Biochemist: The target is molybdenum cofactor biosynthesis protein MoaE from Cyanophyceae: MNGAIVVMSGMVRNQTDGKPVVALEYQAYAPMAIHVFQQIAVDIRQQWPDVSHIVIHHRTGKLTVGEISVLVAVGCPHRSEAFSACQYAIDTLKHNAPIWKKEHWEDGSTSWVSIGACEVDC

The starting design is an 84-residue minibinder: QKEEKEIERWLKNGGRKKFEKDLKARREKLKKMNLTSAKKRQFNEAFKFFYEKFSEASEDSPESAYLTYVRVIRVLDRLIKIFQ

A model of the two together, with the target as the first chain:
């Protein structure tokens, strides 16, 4: 019995801190990333027992501008709980999943995105 | 700002040596846990992955190295908690 579905998707942006970005590359240790996603689902159902559907997908590899990198969907009878659970899932995977983002710049150089000043954007 | 002071302190405390010490502490913790052989292998592969991320970040900048260090420890501690 779902009254609301909240979906959040992360999209590859065309710049970081004003610098043109041509691609984002995601590298992950997939077996442990999956364990983190599964634990997030467990935690969500414990916090919000009425949540019925939880989808957490993250792409890996090189993605170009405009491609979707991460998708989180949460179904729940109550809209406010769906939003809260979705936010929890996104924040938790960003901080705790073994998934790294490398930016590919227009000049051919690359850099890994650091947690901190850019944390919210990843 | 706060991050710049944290980076400076981390570098004064050895930087890379601190990272390696903290990884070693987590390896010792994992040895005391009741893990299957498959999970032990997955953690060994995860340590290799994390070391590679830290090494790559160190080539970029001291700031990148520090922020990667912080994230690696956070991620590793979360993974350990999942299987405790």
């Amino acid at each position: 019995m779902n009254g609301a579905i909240v979906v959040m998707s992360g999209m590859v942006r065309n710049q970081t801190d004003g610098k043109p970005v041509v691609a984002l590359e995601y590298q992950a240790y997939a077996p442990m990333a999956i364990h983190v996603f599964q634990q997030i689902a467990v935690d969500i159902r414990q916090q919000w027992p009425d949540v019925s559907h939880i989808v957490i997908h993250h792409r890996t590899g090189k993605l170009t501008v405009g491609e979707i990198s991460v998708l989180v969907a949460v179904g729940c009878p109550h809209r406010s709980e769906a939003f809260s659970a979705c936010q929890y899932a996104i924040d938790t995977l960003k901080h705790n999943a073994p998934i790294w983002k490398k930016e590919h710049w227009e000049d051919g150089s690359t850099s890994w995105v650091s947690i901190g000043a850019c944390e919210v954007d990843c | 700002q706060k991050e710049e002071k944290e980076i400076e302190r981390w570098l004064k405390n050895g930087g890379r040596k601190k990272f390696e010490k903290d990884l070693k502490a987590r390896r010792e913790k994992l040895k005391k846990m009741n893990l299957t052989s498959a999970k032990k292998r997955q953690f060994n592969e995860a340590f290799k992955f994390f070391y590679e991320k830290f090494s790559e970040a160190s080539e970029d900048s001291p700031e990148s190295a520090y922020l990667t260090y912080v994230r690696v420890i956070r991620v590793l501690d979360r993974l350990i908690k999942i299987f405790q």

All structures and binding effects here are computed predictions, not measurements.

For the first trial, tell me if F50A compromises binding.

Structural biologist: Yes, predicted binding is severely compromised. Binder F50 rests against target P98 and W100, and with alanine there the binder has no reliable placement. Removing the ring probably leaves a gap over this hydrophobic patch. The starting design remains our baseline.

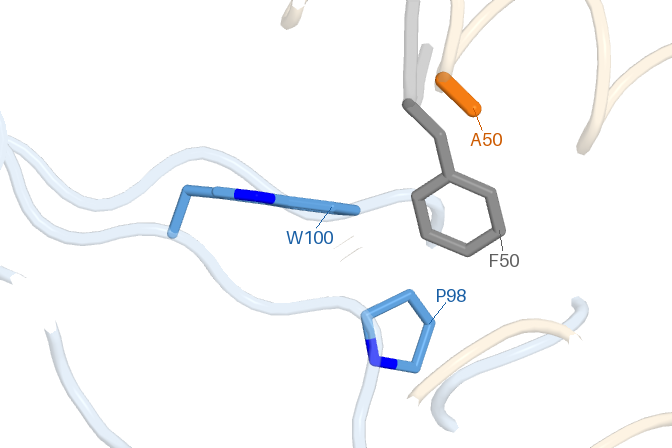
F50A beside target P98 and W100, with the old side chain gray, the new one orange and target residues blue. Each close-up shows one of several predicted models, with close polar atoms joined by dashes; the text counts only contacts that most of the models share.

Biochemist: If we swap in F43N/F50L/D60L, does the binder hold on any differently?

Structural biologist: Yes, its predicted hold weakens, so the baseline stays. Binder position 43 loses target M32, while leucine at 50 keeps target W100 but misses P98. Leucine at 60 cannot make aspartate's hydrogen bond to the backbone of target W112. Any of these losses could contribute.

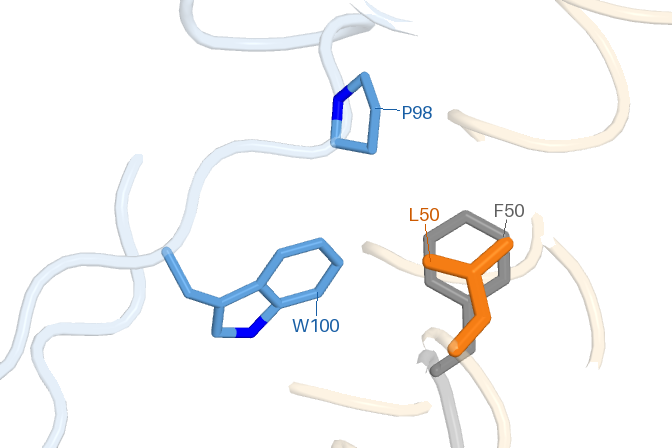
F50L with target P98 and W100.

Biochemist: Does E3L/F49L/S64T reduce affinity for the target?

Structural biologist: Yes, predicted affinity falls sharply, and no convincing complex forms. Binder F49 lies across target Q27, A28, Y29, P98 and W100, whereas binder E3 has no stable contact and S64 only grazes target W112. Losing the ring is the likeliest cause, though it isn't tested alone here. None of the edits is kept.

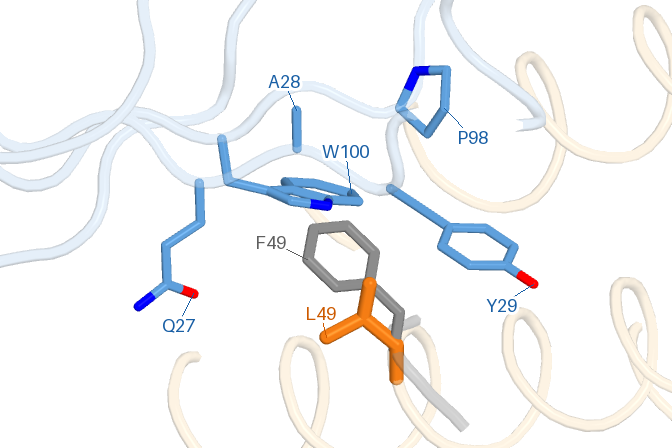
F49L with target Q27, A28, Y29, P98 and W100.

Biochemist: What is the expected binding outcome of F49Y?

Structural biologist: Greatly diminished binding is expected, so phenylalanine stays. Tyrosine adds only a hydroxyl, yet the binder no longer docks convincingly. The site between target Y29, P98 and W100 may lack either the room or a hydrogen-bonding partner for that polar group.

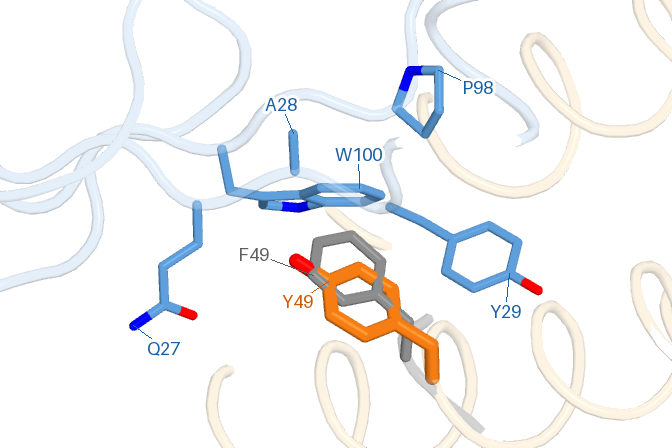
F49Y with target Q27, A28, Y29, P98 and W100.

Biochemist: Classify E45M/D60L/R71N as affinity-enhancing, affinity-reducing or neutral.

Structural biologist: Strongly affinity-reducing in the prediction, with no dependable bound arrangement. In the baseline, which stands, binder R71 hydrogen-bonds to the target backbone at K94, A97 and I99 and leans on W100 and I115. Asparagine is probably too short to do that. But the other edits also remove hydrogen bonds, to target Y29 and W112, so the blame may be shared.

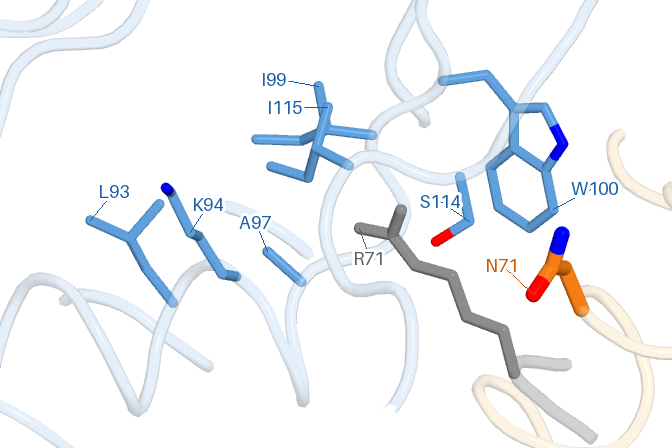
R71N with target K94, A97, I99, W100 and I115.

Biochemist: Tell me whether A46V/R78F/L79W compromises binding.

Structural biologist: Yes, modelled binding suffers badly, and the set is dropped. Binder V46 still touches target Y29. Binder F78 gives up arginine's salt bridge to target D43 and picks up V36, while binder W79 trades target V36 for H35. Nearby, binder K39 and Q42 lose their hydrogen bonds to H35. The bulky tryptophan may be crowding that area, but the three effects can't be separated.

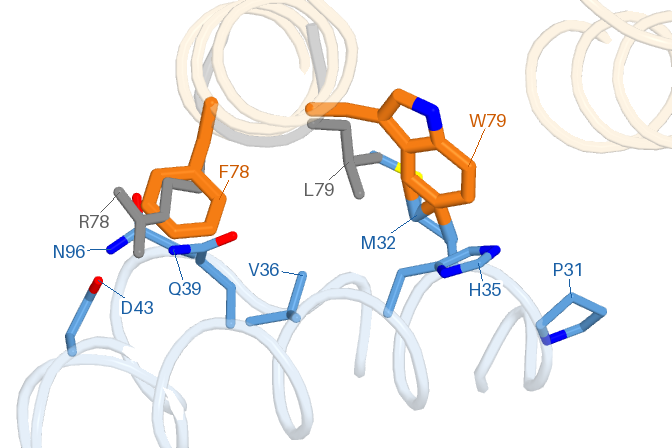
R78F/L79W with target M32, H35, V36, D43 and N96.

Biochemist: With K53F, does the binder hold onto the target any differently?

Structural biologist: Yes, its predicted hold is far weaker, so lysine stays. Binder K53 lies along target W100 and hydrogen-bonds to Q27, while the variant finds no clear seat on the target. Phenylalanine cannot supply that bond, and a rigid ring may fit less well than a flexible chain.

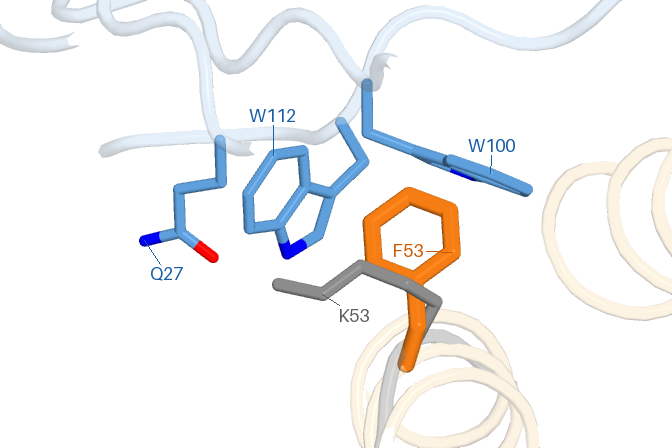
K53F laid onto the baseline's pose, with target Q27, W100 and W112.

Biochemist: Does D60E reduce the binder's affinity?

Structural biologist: No, predicted affinity increases. Binder E60 keeps the hydrogen bond to the backbone of target W112 and now also rests against S111 and W112. The extra methylene probably lets the side chain lie along that strand while still offering its carboxylate. D60E joins the baseline.

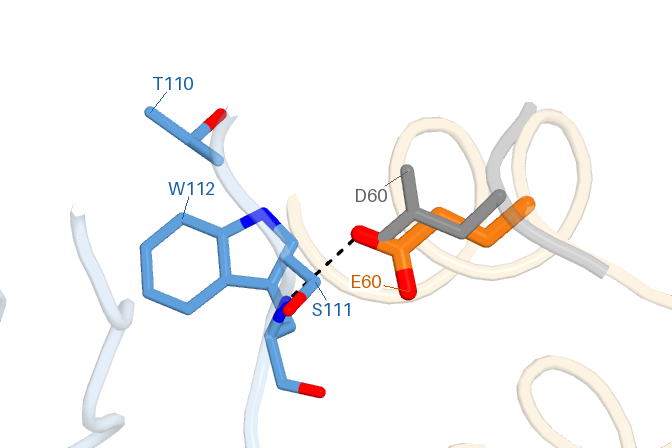
D60E with target T110, S111 and W112.

Biochemist: What should we expect from E45M?

Structural biologist: Binding is expected to stay about the same, and the edit isn't kept. Methionine preserves binder E45's packing against target Y29 but not its hydrogen bond, and binder Q42 also stops leaning on Y29. This suggests the bond is dispensable, and that E45M alone doesn't account for the drop with E45M/D60L/R71N.

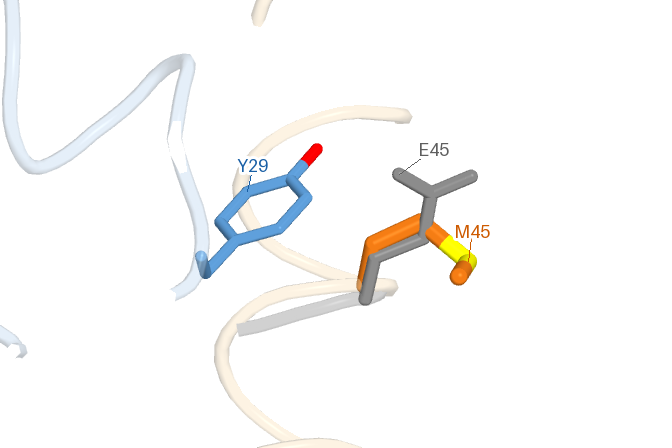
E45M with target Y29.

Biochemist: Would you class R74M as enhancing, reducing or neutral?

Structural biologist: Neutral, as predicted. In the baseline, binder R74 touches target H95 and hydrogen-bonds to its backbone. Methionine keeps only the packing, so the charge and the bond seem to add little. Arginine stays.

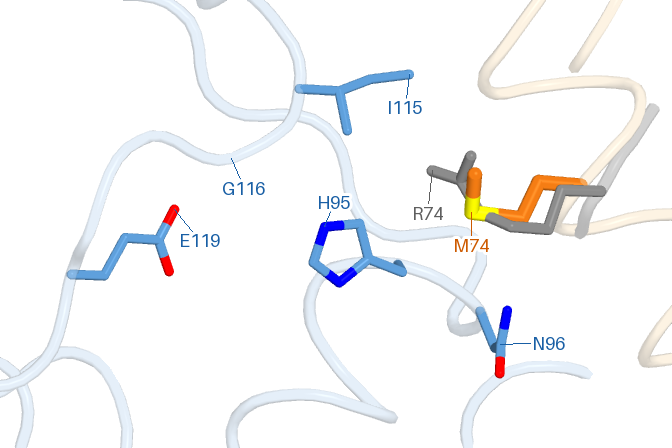
R74M with target H95, N96, I115, G116 and E119.

Biochemist: Tell me if E6W/K53H/F83H compromises binding.

Structural biologist: Yes, computed binding is much weaker, so the baseline holds. The contacts don't readily explain it. Binder W6 gains target C118 and E119, binder H53 still bonds to target Q27, and binder H83 bonds to target H35. Against that, position 83 loses target M32 and binder F49 loses target P98. New contacts alone don't guarantee a better design.

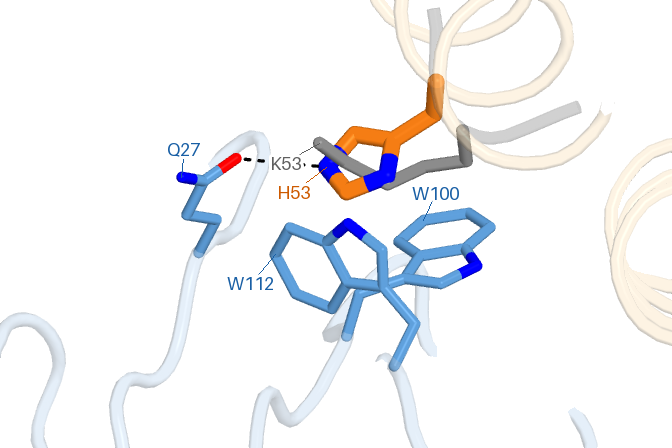
K53H with target Q27, W100 and W112.

Biochemist: If we swap in F83R, does the hold change?

Structural biologist: Not really; the predicted hold is much as before, and F83 stays. Arginine keeps target H35 but loses M32. The hydrogen bond from binder K39 to target H35 also goes, as does the salt bridge from binder R78 to target D43. None of these appears essential.

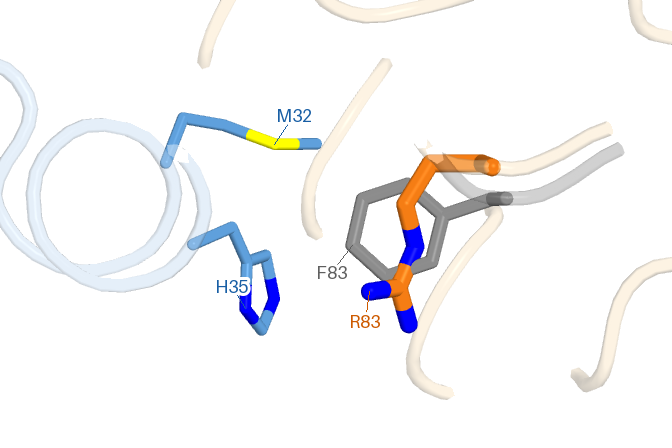
F83R with target M32 and H35.

Biochemist: Does E6D lower affinity?

Structural biologist: No, predicted affinity is steady. Binder position 6 is in the first helix, and neither acid makes a lasting contact with the target, which probably explains why shortening it matters little. The baseline is unchanged.

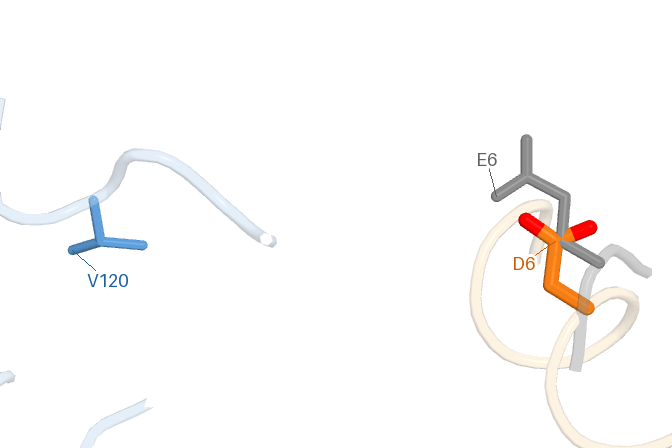
E6D with target V120.

Biochemist: What is the expected outcome of R71Y?

Structural biologist: Weaker binding is expected, so arginine stays. Binder Y71 still hydrogen-bonds to the target backbone at K94 and A97 and spreads over H95, W100, S114 and G116. However, it loses the bond to I99 and the contact with I115, and binder F49 slips off target P98. Arginine's several donor groups probably suit this run of backbone carbonyls better than one hydroxyl does.

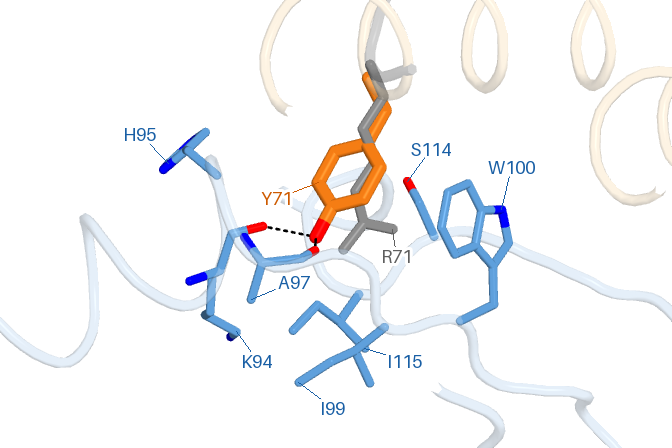
R71Y with target K94, H95, A97, I99, W100 and I115.

Biochemist: How would you classify E56P?

Structural biologist: As strongly affinity-reducing in the model, and it is discarded. Binder E56 touches and hydrogen-bonds to target W112, while the proline variant has no well-defined docking. Proline lacks the backbone NH that a helix needs, so it may distort the binder's third helix, which carries much of the interface.

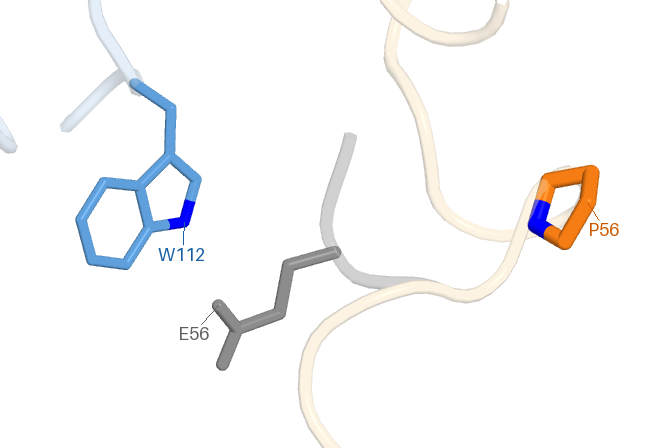
E56P laid onto the baseline's pose, with target W112.

Biochemist: Tell me whether F49H compromises binding.

Structural biologist: Yes, predicted binding weakens, and F49 stays. Histidine keeps target Y29 and W100 but loses Q27, A28 and P98, and binder Q42 no longer packs against target Y29 and P31. Together with the tyrosine trial, this suggests the site prefers a nonpolar ring of phenylalanine's size.

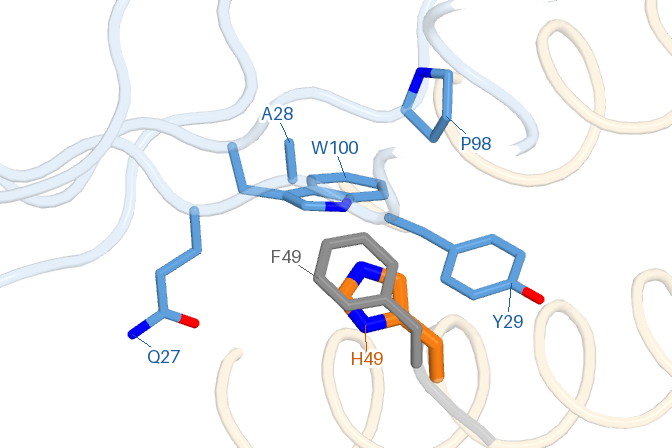
F49H with target Q27, A28, Y29, P98 and W100.

Biochemist: If we swap in R78F alone, does the binder hold on differently?

Structural biologist: Yes, it is predicted to hold on better. Binder F78 gives up the salt bridge to target D43, keeps N96 and gains V36 and T92. Covering that surface is probably worth more than the charge pair. R78F enters the baseline, and the drop with A46V/R78F/L79W now seems due to the other edits or to the combination.

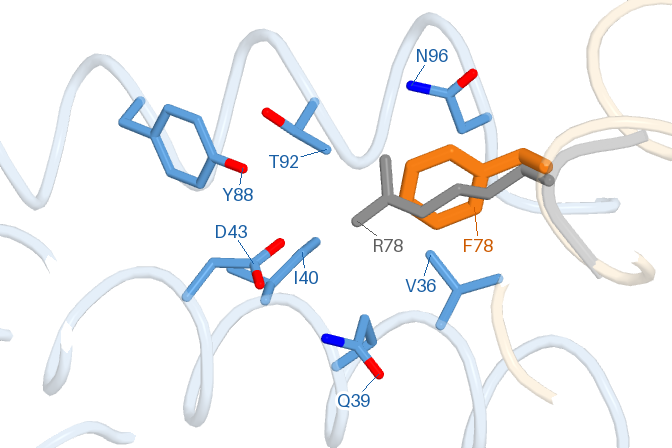
R78F with target V36, Q39, D43, T92 and N96.

Biochemist: Does E56A/L79F/F83Q reduce affinity?

Structural biologist: Yes, predicted affinity decreases, so none is kept. Binder A56 loses target W112, and binder Q83 loses target M32 and H35. Binder F79 keeps M32 and reaches H35, while binder Q42 loses its bond to H35, as it does in the trial with L79W. A ring at 79 may intrude there, though neither is tested alone.

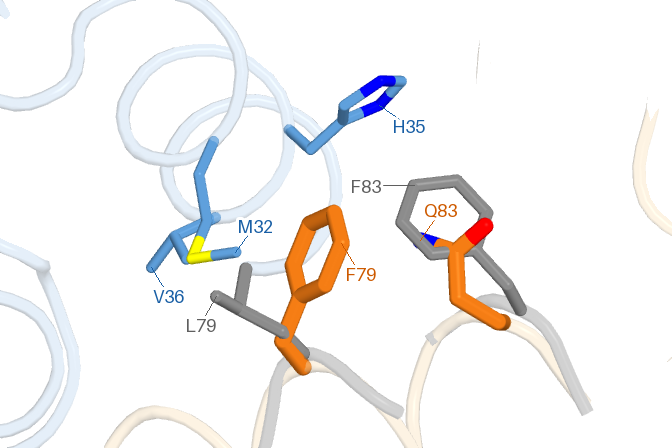
L79F/F83Q with target M32, H35 and V36.

Biochemist: What is the expected binding outcome of E3R/A46L/A57H?

Structural biologist: Improved binding is expected, and all three are carried forward. Binder E3 only brushes target C118, whereas R3 forms a salt bridge with target D121 and bonds to the backbone of A117. Binder L46 reaches beyond target Y29 to M32 and P98. Binder H57 bonds to target W100 and lies against it and W112, where alanine has no stable contact. Binder T68 also gains W100, though F50 loses P98. The larger side chains probably fill unused space, but no single edit can be credited.

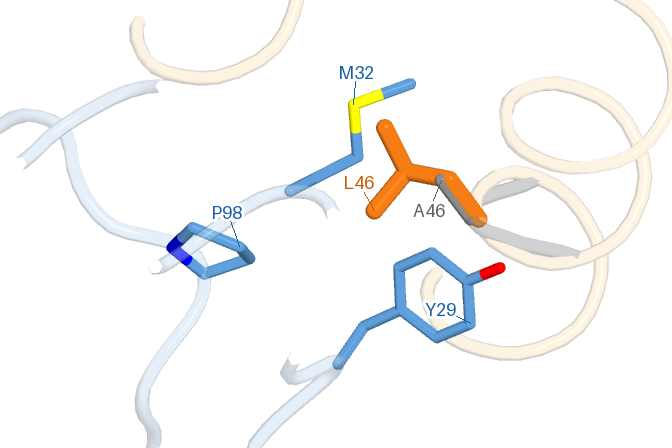
A46L with target Y29, M32 and P98.

Biochemist: Which design is best overall?

Structural biologist: The one carrying E3R/A46L/A57H/D60E/R78F. Its interface is confidently modelled, and its predicted binding is far better than the starting design's.

Its sequence is: QKREKEIERWLKNGGRKKFEKDLKARREKLKKMNLTSAKKRQFNELFKFFYEKFSEHSEESPESAYLTYVRVIRVLDFLIKIFQ

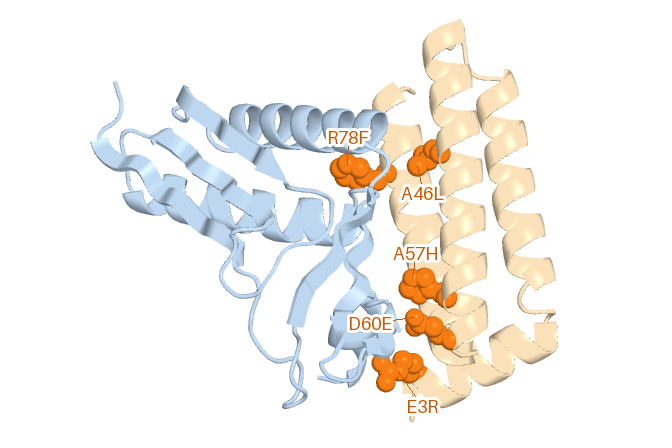
The final complex, with the target pale blue, the binder pale orange and the side chains that differ from the start as orange spheres.

Biochemist: So what does this target want from a binder?

Structural biologist: The predictions favor nonpolar cover over target Y29, M32, P98 and W100, supplied by the binder's third and fourth helices. That means phenylalanine at binder positions 49 and 50, with another at 78 against target V36 and T92. They also favor polar side chains long enough to reach the target backbone: arginine at 71 for A97 and I99, and glutamate at 60 for W112. Lysine suits 53, beside target Q27. Binder R3, L46 and H57 help as a group, while positions 6, 45, 74 and 83 tolerate the single edits tried.

They argue against shrinking 50, making 49 smaller or more polar, placing a ring at 53, replacing R71, or putting proline at 56. More tentatively, they favor leucine over an aromatic side chain at 79.